Side-chain swaps in a nanobody modelled against a DUF952 protein

The target is a DUF952 domain-containing protein from the Terrabacteria group, possibly one domain of a longer chain. Its binding site combines a short, acidic helical stretch with neighboring loops rich in phenylalanine and proline.

Target sequence: MSVATGPAADERVTYLHLVPEPVWRANQREEYFPEAFDREGFIHCTIGDAELIAAANRFYVEDPRSFLVLTLDPARITSPVTIEDPRSVFPHIFGPLNRDAVIGTRRMSRDAGGTFLSIEPAGPMEQ

Starting nanobody: EVQLQASGGGLVQAGGSLRLSCAASGSDFFVFAMAWYRQSPGKERELVAKSRIHGTEYADSVKGRFTISNDAAKNTVDLQMNSLKPEDTAVYYCNARVILRRGRTVKKEEVWGQGTQVTVSS

Predicted starting complex, target first:
């Protein structure tokens, strides 16, 4: 006899990754590496829009490029992932990101001074 | 554990060419950078060329003469050395930065190959 479990994960956690739009659009390979991967050896992610916006303002305000936010399905990520921060909101992906883990893209909005304000909803355009 | 095997050194006259090759082998690893360093007697080991995911880097002394190239599928990196000078005489070392997966543990390591002698006679 097996014990039936209900829907244990009705709401799914997604990971978010911030990438300069030119970097994402130039990548035609199945595997994606952010620019910092050469230095760091992993991919930075966040859980939650507020954490992503805070990270963008901490690290990228001087970068004048347009940025996209990739929405990732953790179940599709093939490289190892760790979450070691105390609040469990900063996943690190230790290897390439397979493109089929990306389930959506959104856009960062910024003011004239470069401050990141909000993440725009998905538009009618594809990725 | 990851090991690096380098080959292709030897003796060559000034103005000549050599091609060095380095292959990484092991289990459950991913290479994200490979490089060549060299060391002459009495000097510190210096970077010659590095191949990263997003680009390459060369020492000023070899720009235009040396070319690094990699084959990520085979985990190999080559260094084509043209217009060799006596000053290029050194032991050349392959280097790799890797991510190791051992069960549930992931760690980053730097791995060095043995050296291969390059001698450029005048």
């Amino acid at each position: 006899m097996s014990v039936a479990t209900g829907p244990a994960a009705d709401e799914r956690v997604t990971y978010l990754h911030l990438v300069p739009e030119p970097v994402w659009r130039a990548n035609q390979r199945e595997e994606y590496f952010p620019e910092a991967f050469d230095r760091e050896g992993f991919i930075h992610c966040t859980i939650g829009d507020a954490e992503l916006i805070a990270a963008a303002n901490r690290f990228y305000v001087e970068d004048p490029r347009s940025f996209l936010v990739l929405t990732l399905d953790p179940a599709r990520i093939t490289s190892p992932v760790t979450i070691e921060d105390p609040r469990s909101v900063f996943p690190h992906i230790f290897g390439p990101l397979n493109r089929d883990a990306v389930i959506g893209t959104r856009r960062m909005s910024r003011d004239a001074g470069g401050t990141f304000l909000s993440i725009e909803p998905a538009g009618p355009m594809e990725q | 554990e990851v090991q690096l095997q380098a080959s292709g050194g030897g003796l060559v006259q000034a103005g000549g060419s050599l091609r060095l090759s380095c292959a990484a082998s092991g289990s459950d690893f991913f290479v994200f950078a490979m490089a060549w360093y060299r060391q002459s007697p009495g000097k510190e080991r210096e970077l010659v060329a590095k191949s990263r995911i997003h680009g390459t880097e060369y020492a000023d002394s070899v720009k235009g003469r040396f070319t690094i190239s990699n084959d990520a599928a085979k985990n190999t990196v080559d260094l084509q050395m043209n217009s060799l000078k006596p000053e290029d005489t050194a032991v050349y070392y392959c280097n790799a930065r890797v991510i190791l997966r051992r069960g549930r543990t992931v760690k980053k390591e730097e791995v060095w190959g043995q050296g291969t002698q390059v001698t450029v006679s005048s």

No binder here was made or assayed; all structures and binding effects are predictions. Each design is compared with the baseline, the best design so far, which is initially the starting nanobody. Swapped residues belong to the binder, whose numbering is sequential.

1. The first design has phenylalanine in place of Ile99, which packs against target Phe94, and aspartate in place of Glu110, which makes no steady contact. The calculation strongly disfavors these CDR3 swaps. No reliable pose emerges; the ring may crowd the interface, but neither swap is tested alone.

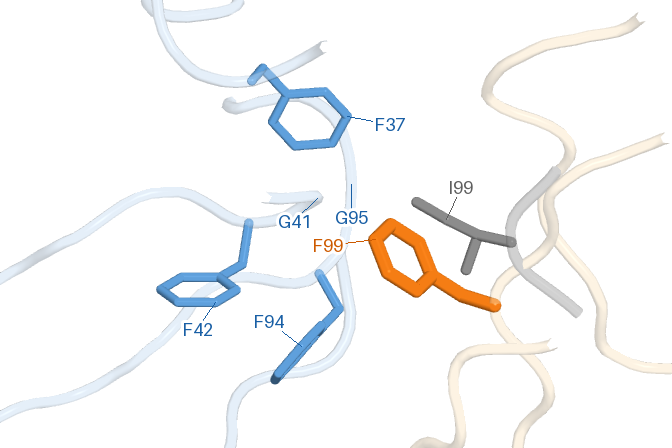
Phenylalanine (orange) in place of Ile99 (gray), with target residues including Phe37, Phe42 and Phe94 in blue. Only one of the repeated predictions is pictured each time, with dashes for its possible hydrogen bonds; the text follows the consensus of the predictions, so the two can differ.

2. Glycine in place of Arg52 removes a CDR2 side chain that packs on target Asp38 and forms a salt bridge with it. The result is a large predicted loss, with no convincing pose. Glycine presumably leaves that acidic side chain without both cover and a countercharge.

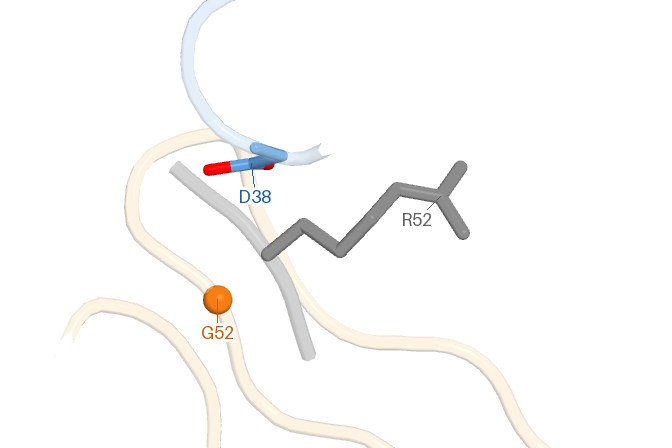
Glycine in place of Arg52, beside target Asp38.

3. Proline stands in place of Lys108, a CDR3 residue that hydrogen-bonds to the backbone of target Glu40. This swap is predicted to stabilize the complex and becomes the baseline. Pro108 packs against target Phe94, and binder Phe32 gains contact with target Asp38. A compact nonpolar ring probably suits the aromatic surface, and it may also stiffen the loop.

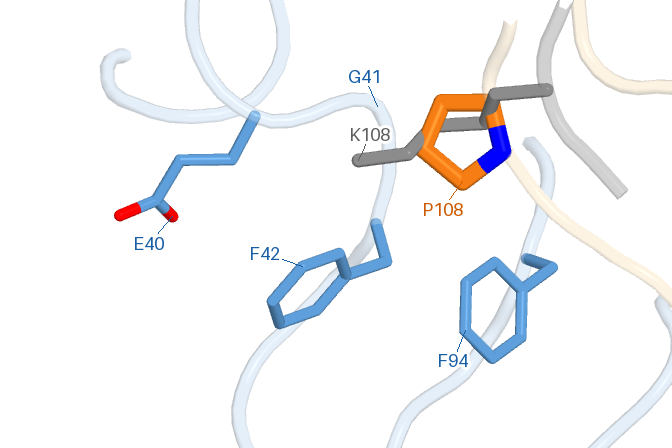
Proline in place of Lys108, near target Glu40, Gly41, Phe42 and Phe94.

4. Glycine in place of Arg52 is tried on the new baseline, where the arginine packs on target Asp38 without a salt bridge. The calculation disfavors it. Gly52 only grazes Asp38. Binder Phe32, Ile53 and His54 find new contacts, but His54 loses a hydrogen bond to target Asp38 and binder Phe30 leaves target Pro96. Arginine thus seems useful even without the bridge, perhaps by keeping its neighbors positioned.

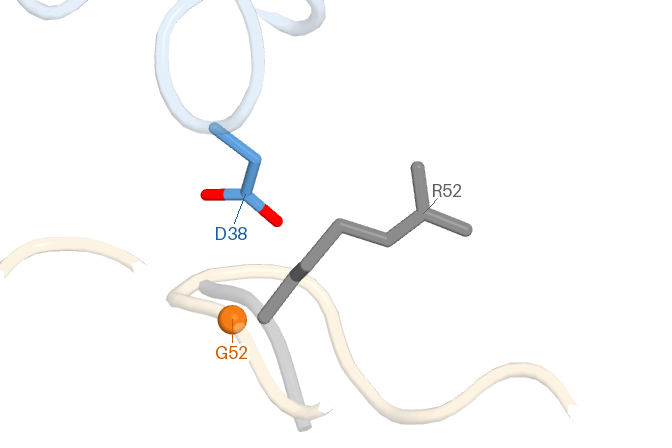
Glycine in place of Arg52, with target Asp38 drawn.

5. In CDR1, glutamine is put in place of Phe30, whose ring lies against target Phe33, Phe37 and Pro96. A large predicted loss follows, and the binder has no dependable placement. A polar amide is probably a poor match for three nonpolar rings.

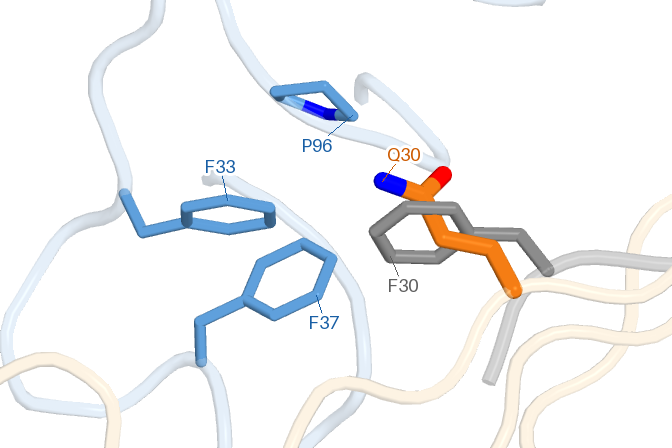
Glutamine in place of Phe30, among target Phe33, Phe37 and Pro96.

6. Leucine in place of Phe30 puts an aliphatic side chain against the same three rings. It is predicted to destabilize the complex. Leu30 merely brushes target Gly95 and Pro96, while binder Ile53 picks up target Phe37. Hydrophobicity alone appears insufficient, as the patch seems to need a broad aromatic face.

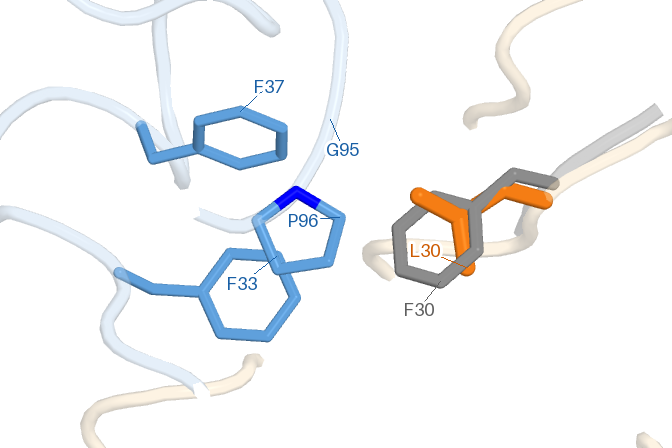
Leucine in place of Phe30, near target Phe33, Phe37, Gly95 and Pro96.

7. This design has alanine in place of Phe32, phenylalanine in place of Arg52 and glycine in place of Arg101. On the target, CDR1's Phe32 covers Phe37, Asp38 and Gly41, while the arginines touch Asp38 and Pro80, respectively. The combination is strongly disfavored by the calculation and yields no reliable pose. Lost packing across all three CDRs is a plausible cause, though their shares are unknown.

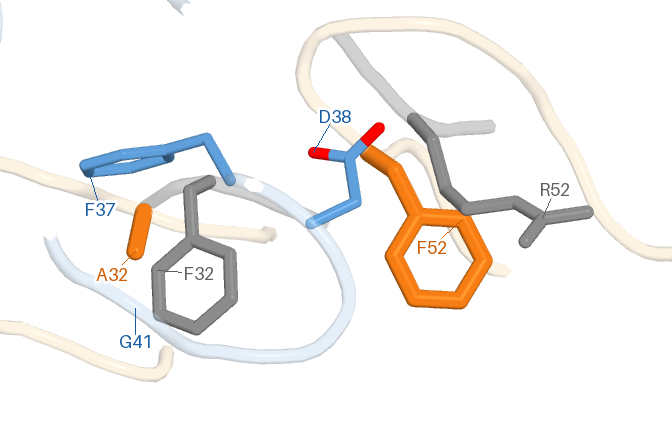
Alanine in place of Phe32 and phenylalanine in place of Arg52, near target Phe37, Asp38 and Gly41.

8. Tyrosine goes in place of Phe32, isoleucine in place of His54, and tyrosine in place of Arg97. Phe32 has the contacts just described, and CDR3's Arg97 hydrogen-bonds to the backbone of target Arg39. His54, in CDR2, packs on target Phe33, Glu35 and Asp38 and hydrogen-bonds to Asp38 and the Phe33 backbone. The predicted loss is large, and the pose is uncertain. Isoleucine's side chain cannot form hydrogen bonds, which may contribute.

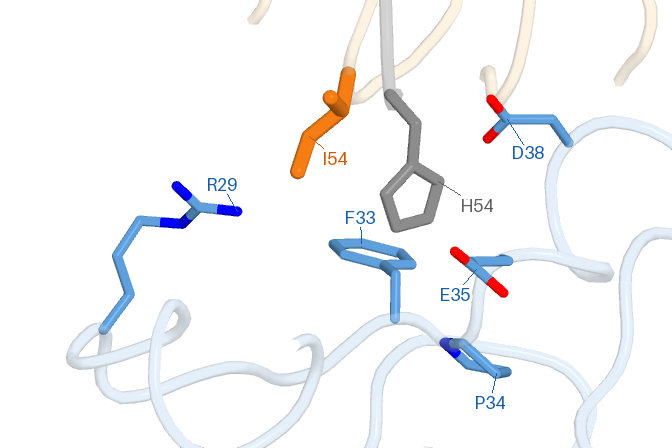
Isoleucine in place of His54, laid onto the earlier design's pose near target Phe33, Glu35 and Asp38.

9. Asparagine in place of His54 again alters that hydrogen-bonding position. It comes with tyrosine in place of Arg101 and lysine in place of Pro108, residues that touch target Pro80 and Phe94, respectively. Together they are predicted to destabilize the complex severely, leaving no credible pose. Undoing the proline likely costs something, but the other swaps cannot be judged separately.

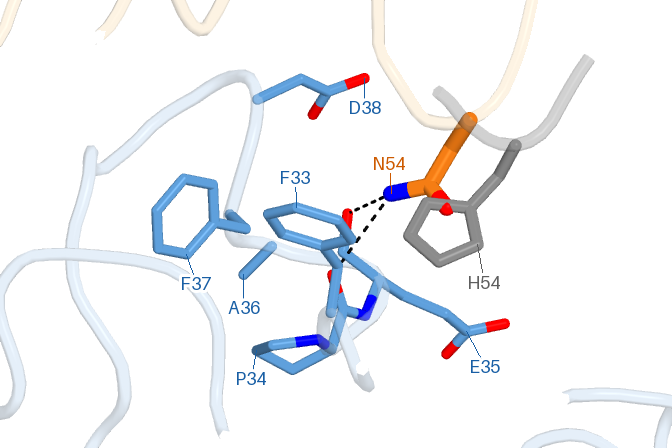
Asparagine in place of His54, beside the target stretch from Phe33 to Asp38.

10. Lysine in place of Arg97 changes the residue bonded to the backbone of target Arg39, and serine in place of Thr105 changes a CDR3 position without steady contact. The pair gives a predicted gain and is carried forward. Lys97 only skims target Asp38 and Arg39, and Ser105 makes no lasting contact. These contacts do not explain the gain, but the hydrogen bond appears dispensable.

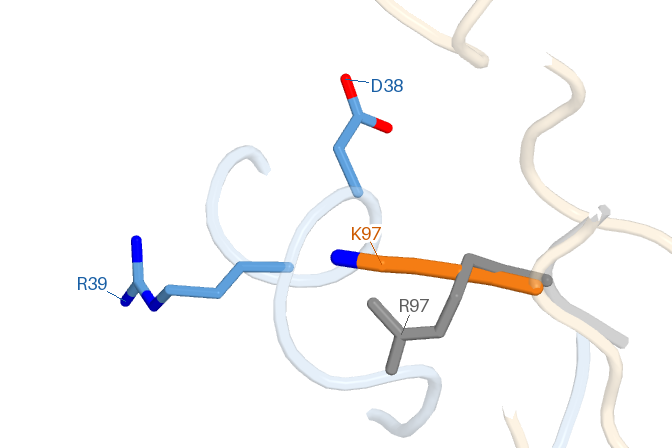
Lysine in place of Arg97, near target Asp38 and Arg39.

11. Tyrosine in place of Phe32, now alone, adds a hydroxyl to the ring covering target Phe37, Asp38 and Gly41. The calculation disfavors the swap. Tyr32 keeps all three contacts, and binder His54 adds one with target Pro34, so the contacts offer no clear explanation. Possibly the hydroxyl is buried without a partner.

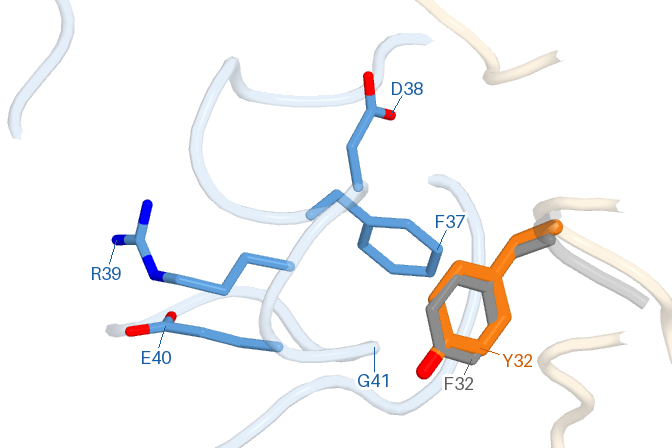
Tyrosine in place of Phe32, against target residues Phe37 through Gly41.

12. Next come valine in place of Phe30, glutamine in place of Arg52 and leucine in place of Ile99. On the target, Phe30 touches Phe33, Phe37 and Pro96, Arg52 touches Asp38, and Ile99 now touches Phe37 and Phe94. The outcome is a predicted loss. Val30 has no steady contact, Gln52 packs on and hydrogen-bonds to Asp38, and Leu99 keeps Phe94 while trading Phe37 for Gly41. The vacated aromatic patch is a likely contributor, consistent with designs 5 and 6.

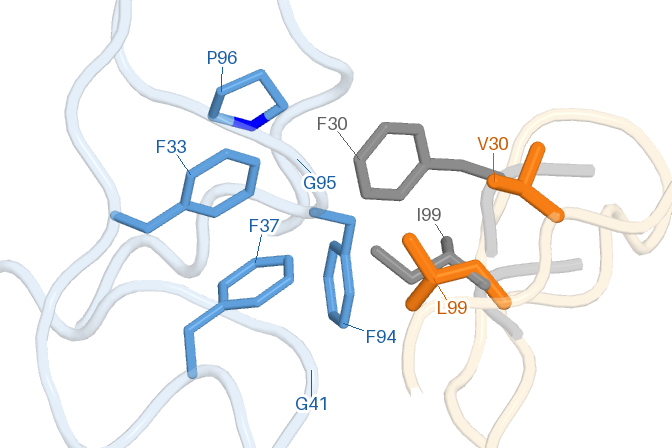
Leucine in place of Ile99 and valine in place of Phe30, near target Phe33, Phe37, Phe94 and Pro96.

13. Threonine in place of Phe32 accompanies phenylalanine in place of Ile99 and glycine in place of Pro108. The old residues together cover target Phe37, Asp38, Gly41 and Phe94. This design is strongly disfavored by the calculation, with no trustworthy pose. Shrinking two side chains while enlarging a third may spoil their shared fit.

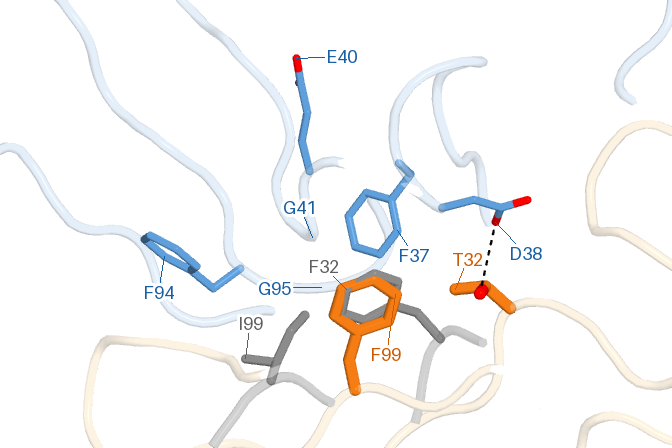
Threonine in place of Phe32 and phenylalanine in place of Ile99, near target Phe37, Gly41 and Phe94.

14. Leucine in place of Phe32, serine in place of Arg52 and phenylalanine in place of Ile99 alter side chains resting on target Phe37, Asp38, Gly41 and Phe94. A large predicted loss results, without a reliable pose. Every design containing Phe99 fares this way, suggesting limited room there, although other swaps always accompany it.

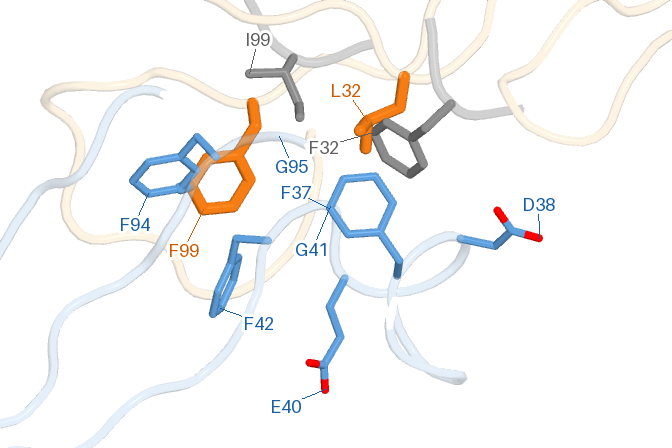
Leucine in place of Phe32 and phenylalanine in place of Ile99, near target Phe37, Asp38 and Phe94.

15. This design has asparagine in place of Asp28 and glycine in place of Ala33, both in CDR1, plus serine in place of Arg102 in CDR3. None of the old residues steadily touches the target. The swaps are predicted to stabilize the complex and are kept. The new residues make no steady contact either, so any effect is presumably indirect, perhaps through loop shape or charge.

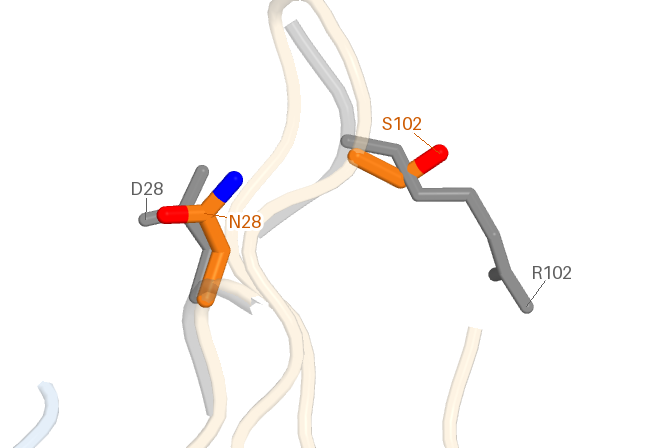
Asparagine in place of Asp28 and serine in place of Arg102, with no target residue close enough to draw.

Design 15 is the best overall, carrying Asn28, Gly33, Lys97, Ser102, Ser105 and Pro108. It shows a large predicted gain over the starting nanobody, although its modelled interface is only moderately certain.

Final nanobody: EVQLQASGGGLVQAGGSLRLSCAASGSNFFVFGMAWYRQSPGKERELVAKSRIHGTEYADSVKGRFTISNDAAKNTVDLQMNSLKPEDTAVYYCNAKVILRSGRSVKPEEVWGQGTQVTVSS

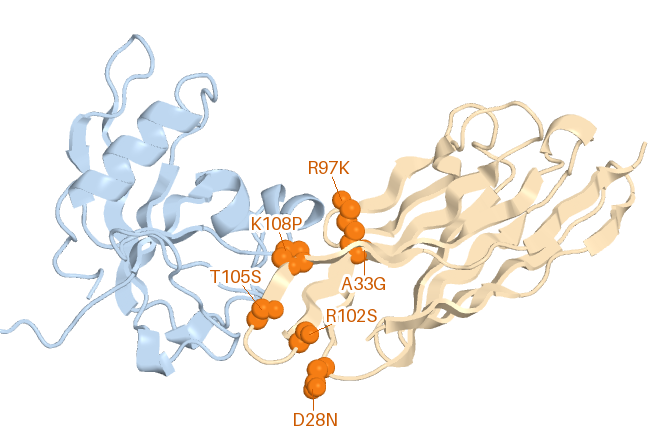
The final complex, with the target pale blue, the binder pale orange and side chains that differ from the start as orange spheres.

For this target, the predictions favor phenylalanine at binder position 30, against target Phe33, Phe37 and Pro96, and at position 32, over target Phe37 and Gly41. Around target Asp38 they favor a long, basic Arg52, and the best design also retains the hydrogen bonds from binder Ile53's backbone and His54. Target Phe94 is met by compact nonpolar side chains, the binder's Ile99, Val106 and Pro108, while binder Val106 and Arg101 cover target Pro80. Support for Ile99, His54 and Arg101 rests on combined swaps, and Ile53 and Val106 are never varied. The predictions argue against polar or smaller side chains at binder position 30, tyrosine at 32, glycine at 52 and, less certainly, an aromatic ring at 99.